The target is an AbiEii/AbiGii toxin family nucleotidyl transferase from Acetobacter pasteurianus, possibly a single domain of it: MGADTTLTPEEQYHVEIMTAIVRGLKDTPYVLKGGTALLLGYGLDRFSEDLDFDAEKPLNLEAKIRACIPDGTEILTIRNPKQTETVSRYVVQFTDGRHVRSLKIETSMRTPCPAEQINIINGMQISSVSRIIDGNGRTHSHS

The starting binder is a nanobody, numbered sequentially along its chain rather than by an antibody scheme: QVQLQESGGGLVQAGGSLRLSCAASGNIDDDDIEGWYRQAPGKEREFVAAIPDDGVTKYADSVKGRFTISRDNAKNTVYLQMNSLKPEDTAVYYCASDNNKYWGQGTQVTVSS

The site lies mainly on target strands bearing E74, L76, T77, R79, V91, Q93, T95, V100, R101 and S102. Loops contribute E49, G97 and R98, and helices add E10 and H14. All structures and binding effects here are computed, not measured. Each candidate carries mutations in the binder and is compared with the parent sequence, the best design up to that point.

## Position 100

The first candidate changes N to K at position 100 in CDR3, where the asparagine hydrogen bonds to and packs against target E10.

The predicted effect on binding, judged against the parent sequence, is a large reduction. No reliable pose emerges. Although lysine complements glutamate in charge, it may be too long to reproduce the close fit of asparagine.

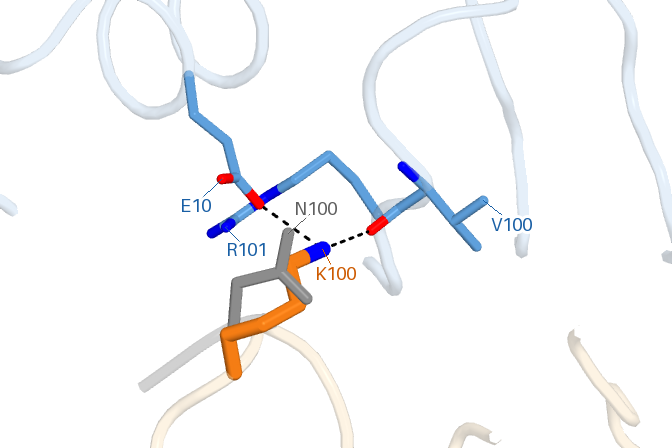
N to K at position 100 near target E10, V100 and R101, with the old side chain gray, the new one orange and target residues blue. Here and below, any dashes link polar atoms that lie close in one sampled model; some don't hold up in repeat predictions, and the text doesn't count them.

## Position 28

This candidate changes I to F at position 28, a CDR1 residue with no stable target contact.

Predicted binding comes out stronger than for the parent sequence, and F28 is carried forward. The phenylalanine makes no stable contact either, so the interface does not explain the gain.

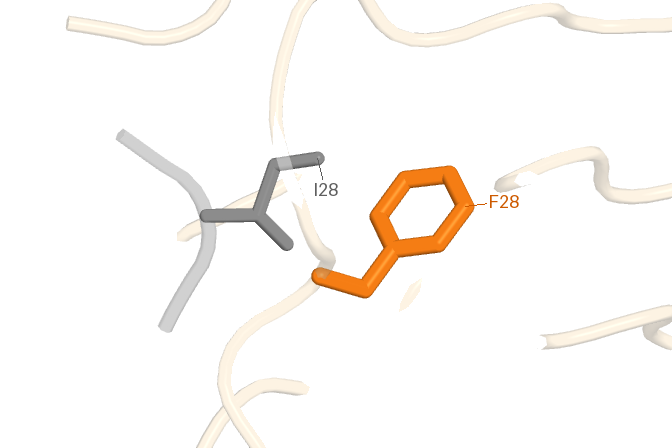
I to F at position 28, with the old binder overlaid on the new pose and no target residue close enough to draw.

## Position 58

The mutation is K to S at position 58 in CDR2. The lysine forms a salt bridge with target E74 and packs against L76 and T95.

In the model, this appears to impair binding severely, and the binder cannot be placed with confidence. Serine probably lacks both the charge to pair with E74 and the length to reach the neighboring surface.

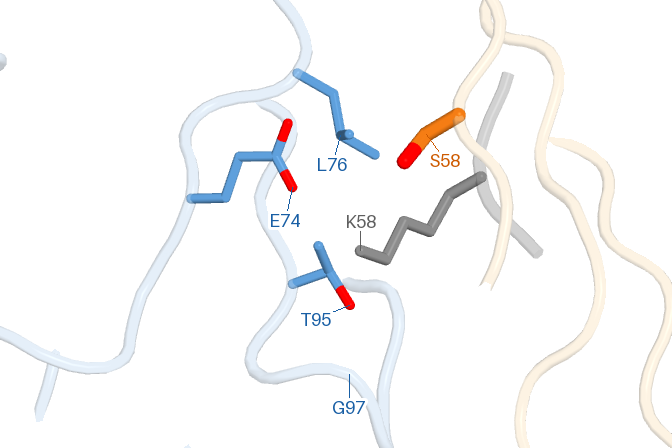
K to S at position 58, with target E74, L76, T95 and G97.

## Positions 31 and 101

Here D changes to M at position 31 in CDR1, and K to S at position 101 in CDR3. D31 forms a salt bridge with target R79, packs on V91 and makes backbone hydrogen bonds to Q93 and S102. Binder K101 pairs with target E49.

With both in place, the binder is predicted to underperform the parent sequence by a wide margin. Its pose is uncertain. Removing both salt bridges is a plausible cause, but their contributions cannot be separated.

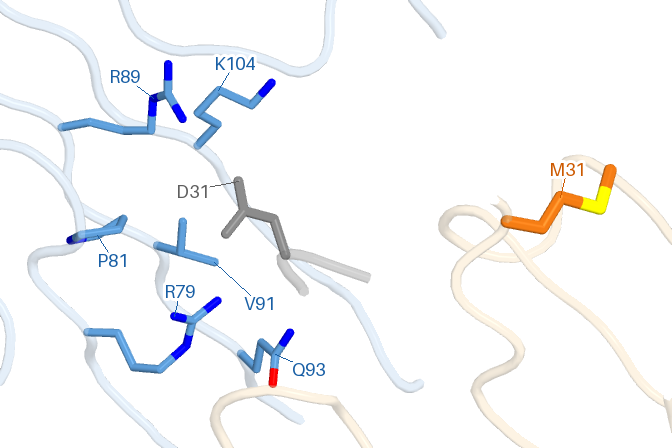
D to M at position 31, overlaid on the parent pose, with target R79, V91 and Q93.

## Positions 31, 33 and 55

This candidate combines D to L at position 31, I to Y at position 33 and G to I at position 55. D31 pairs with target R79, its CDR1 neighbor I33 packs against target Q93, V100, R101 and S102, and G55 in CDR2 grazes target L76 and T77.

The combination weakens predicted binding. L31 only brushes the target, Y33 packs on target V100 alone, and I55 finds no lasting partner. Binder V56 gains packing on target T77, but CDR3 loses its packing on E10 and its salt bridge to E49. The bulkier residues may shift the whole binder.

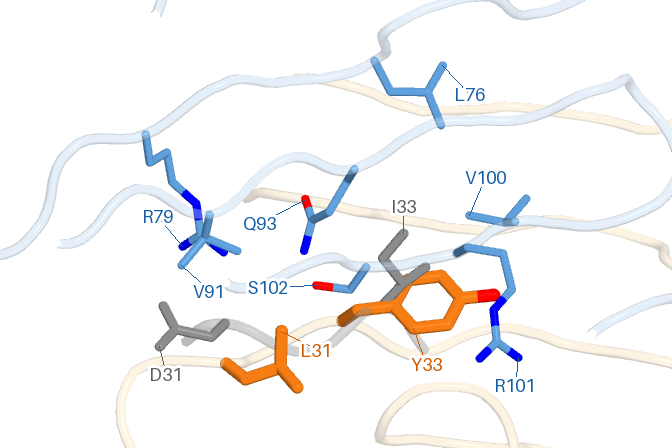
D to L at position 31 and I to Y at position 33, with target R79, V91, Q93, V100 and S102.

## Positions 52 and 99

The mutations are P to Y at position 52 in CDR2 and N to A at position 99 in CDR3. P52 lightly touches target L76, T77 and Q93. N99 hydrogen bonds to target E49, packs on R101 and S102, and makes backbone-mediated bonds with both.

The computed effect is a large reduction in binding, with no dependable pose. Alanine cannot make the side-chain hydrogen bonds of asparagine, and tyrosine may crowd the strands; either could be responsible.

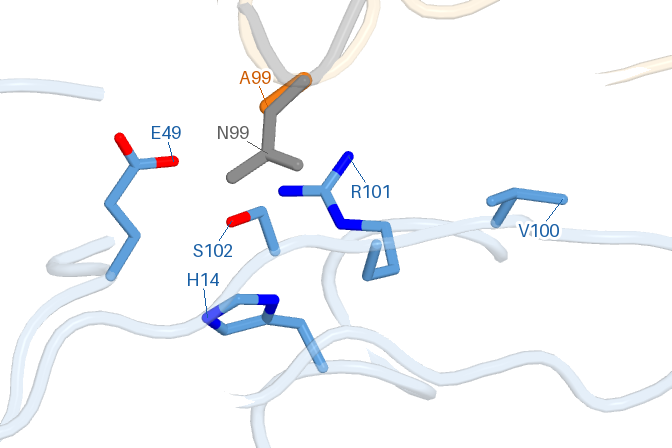
N to A at position 99, overlaid on the parent pose, with target E49, R101 and S102.

## Positions 31 and 50

Next, D changes to Q at position 31 and A to Y at position 50. D31 pairs with target R79, while A50 in CDR2 packs against target V100.

Modelled binding comes out much weaker than for the parent sequence, and no pose is convincing. Glutamine removes a charge, and an aromatic ring may not fit where a methyl group meets the target.

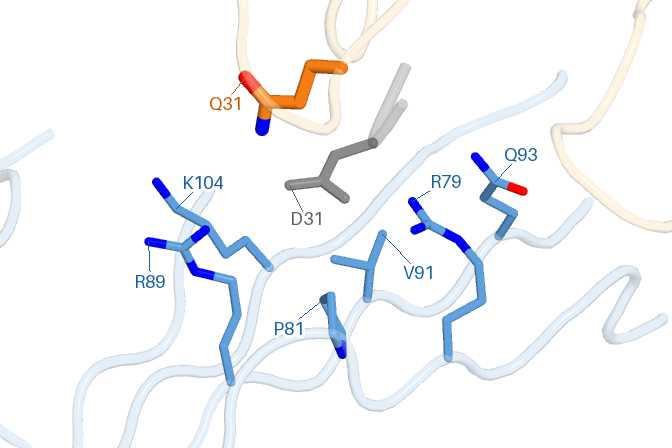
D to Q at position 31, with target R79, V91, Q93 and K104.

## Position 33

The mutation is I to A at position 33, where isoleucine packs against target Q93, V100, R101 and S102.

This appears to impair predicted binding greatly. Alanine retains only the contact with Q93. Because this mutation stands alone, it suggests that the branched hydrophobic side chain fills an important space over the strands.

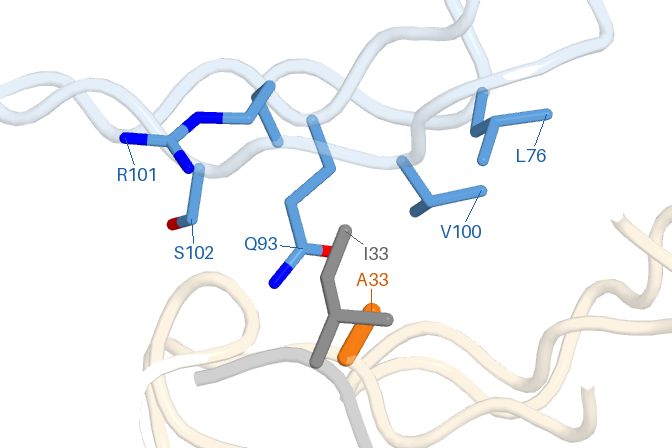
I to A at position 33, with target Q93, V100, R101 and S102.

## Positions 30 and 31

This candidate changes D to L at position 30 and D to G at position 31. Both aspartates engage target R79, D30 through a backbone hydrogen bond and D31 through its salt bridge.

With these in place, the binder is expected to underperform the parent sequence. L30 packs on target P81 instead. G31 keeps the backbone bonds to target Q93 and S102 but loses the salt bridge and V91 packing, which the new contact apparently cannot offset.

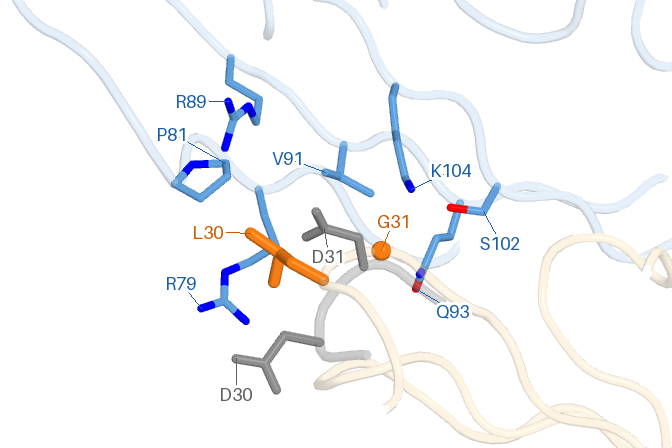
D to L at position 30 and D to G at position 31, with target R79, P81, V91, Q93 and S102.

## Position 99

Here N changes to H at position 99, the residue that links target E49, R101 and S102.

Histidine sharply weakens predicted binding, leaving the pose unresolved. It can form hydrogen bonds, but its ring presents donors and acceptors differently from an amide. This position probably requires a specific geometry as well as polarity.

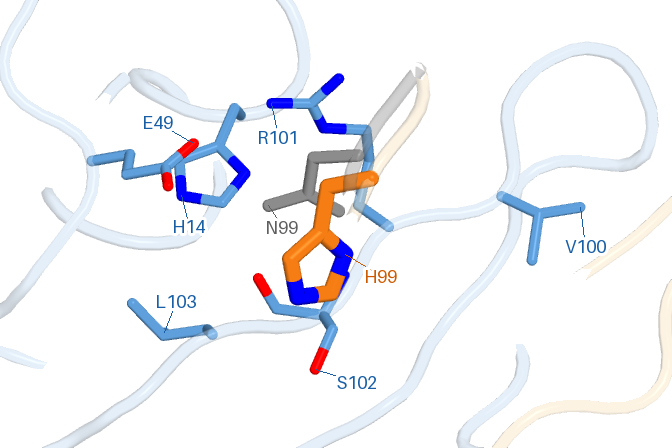
N to H at position 99, overlaid on the parent pose, with target H14, E49, R101 and S102.

## Positions 52 and 56

The mutations are P to L at position 52 and V to I at position 56, both in CDR2. P52 skims target L76, T77 and Q93, and V56 skims L76.

The predicted effect on binding is an improvement, and both mutations enter the parent sequence. L52 now packs against all three residues and I56 against T77, although binder K58 loses its packing on L76. Modestly larger aliphatic side chains likely close a gap, though neither can be credited alone.

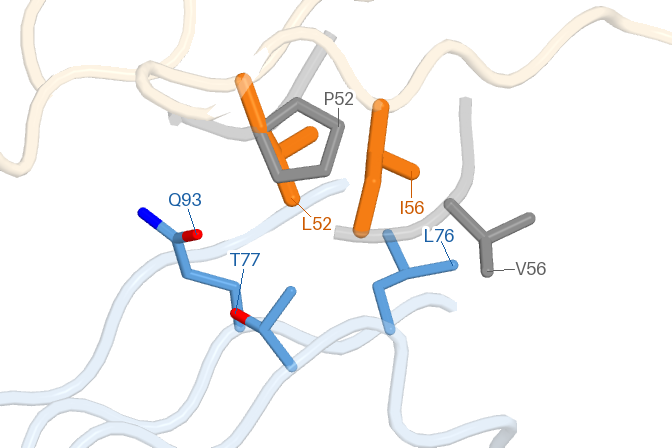
P to L at position 52 and V to I at position 56, with target L76, T77 and Q93.

## Positions 30, 31 and 58

This candidate combines D to T at position 30, D to Q at position 31 and K to P at position 58. D30 grazes target R79, D31 pairs with it, and K58 pairs with target E74 and packs on T95.

Computed binding comes out far weaker than for the parent sequence. T30 has no stable contact, and Q31 and P58 make only glancing ones. Binder I56 gains packing on target L76, but CDR3 loses packing on R101 and E10. Losing both salt bridges probably loosens the entire interface.

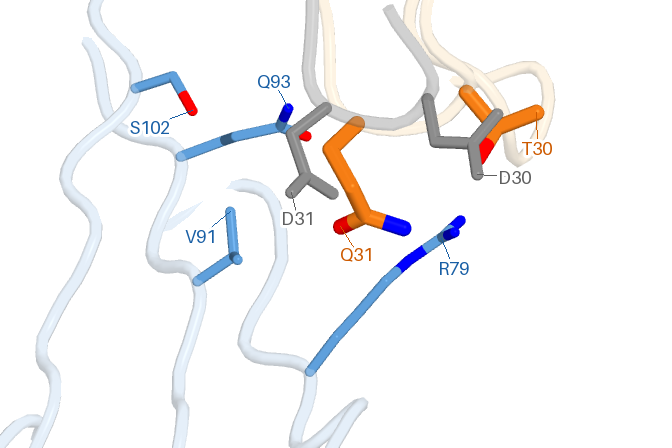
D to T at position 30 and D to Q at position 31, with target R79, V91, Q93 and S102.

## Positions 33, 52 and 54

The mutations are I to L at position 33, L to I at position 52 and D to N at position 54. I33 covers target Q93, V100, R101 and S102, L52 packs on L76, T77 and Q93, and D54 brushes T77.

In the model, the set appears to impair binding. I52 keeps the same partners, N54 has no steady one, and L33 holds only target V100 and R101. Binder D53 gains a salt bridge to target R79 and K58 regains L76, but D31 loses its backbone bond to S102. Branching at position 33 may matter, although this candidate does not isolate it.

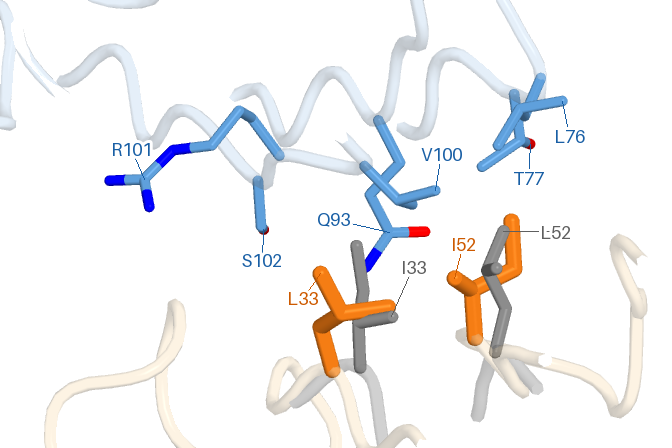
I to L at position 33 and L to I at position 52, with target L76, Q93, V100, R101 and S102.

## Position 31

Now D changes to Q at position 31 alone. The aspartate engages target R79, V91, Q93 and S102.

With glutamine in place, the binder is predicted to underperform the parent sequence. Q31 merely grazes R79, suggesting that a short, charged side chain suits this spot. The larger losses in the earlier Q31 candidates probably owe something to their other mutations.

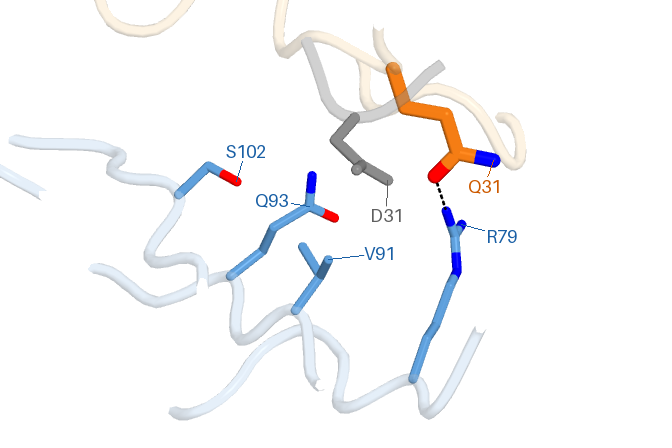
D to Q at position 31, with target R79, V91, Q93 and S102.

## Positions 34, 53 and 98

This candidate changes E to V at position 34 in CDR1, D to S at position 53 in CDR2 and D to N at position 98 in CDR3. E34 and D53 have no lasting target contact, while D98 lies near the similarly charged target E49.

The combination improves predicted binding, and all three mutations are retained. S53 lightly touches target R79; V34 and N98 make no stable contact. Relief of repulsion from E49 is a reasonable explanation, but the other mutations may contribute.

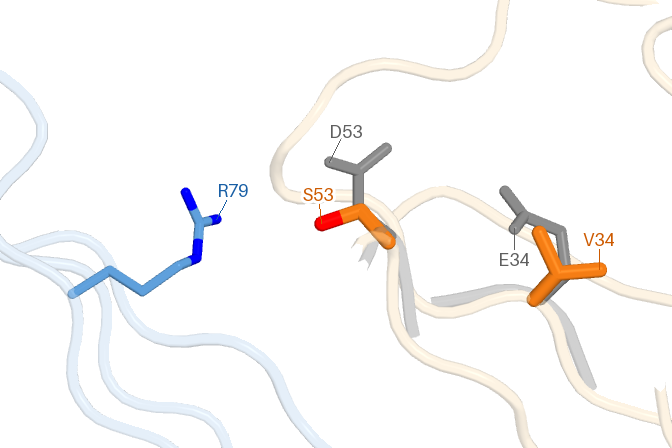
E to V at position 34 and D to S at position 53, with target R79.

## Positions 30 and 52

Here D changes to E at position 30 and L to K at position 52. D30 makes a backbone hydrogen bond to target R79, and L52 packs on target L76 and Q93.

The computed effect on binding, relative to the parent sequence, is a reduction. E30 packs and forms a salt bridge with R79, and K52 keeps the packing while adding hydrogen bonds to target T77 and Q93. However, binder D31 and I33 both lose their hold on target S102. That loss, or the cost of partly burying lysine, may outweigh the new bonds.

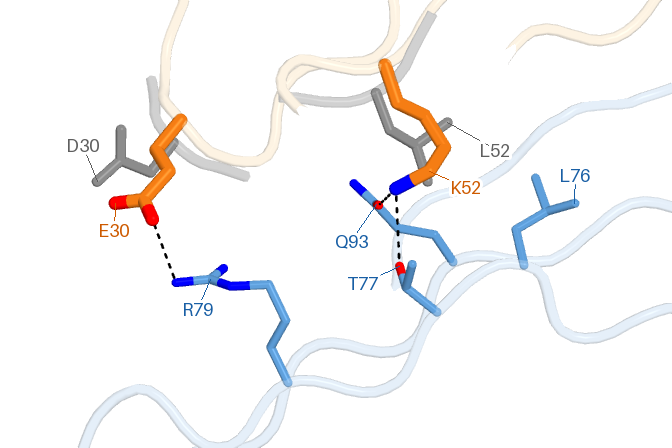
D to E at position 30 and L to K at position 52, with target L76, T77, R79 and Q93.

## The final design

The best design carries F28, V34, L52, S53, I56 and N98. It is predicted to bind far better than the starting nanobody, with a confidently modelled interface.

Its sequence is: QVQLQESGGGLVQAGGSLRLSCAASGNFDDDDIVGWYRQAPGKEREFVAAILSDGITKYADSVKGRFTISRDNAKNTVYLQMNSLKPEDTAVYYCASNNNKYWGQGTQVTVSS

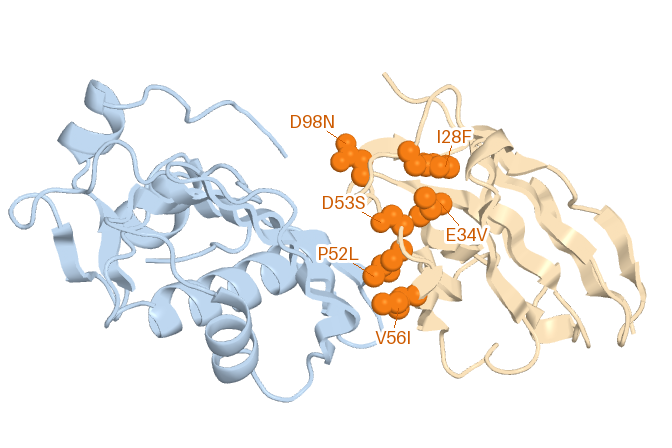
The final complex, with the target pale blue, the binder pale orange and side chains that differ from the start as orange spheres.

The predictions favor a hydrophobic center on the binder. I33 spans target Q93 to S102 across the strands, A50 and framework F47 meet target V100, and aliphatic L52 and I56 cover target L76. Phenylalanine is preferred at position 28 for reasons the contacts do not reveal.

Around this center, they favor precisely placed polar groups: aspartate at 31 for target R79, lysine at 58 for E74, asparagine at 99 for E49, R101 and S102, and asparagine at 100 for E10. Binder K101 also pairs with E49, though it is never mutated alone.

They argue against shrinking position 33, replacing these polar anchors, or adding new bonds at the expense of contact with target S102. With less certainty, they also disfavor aromatic bulk at 33, 50 or 52 and an acidic residue facing target E49.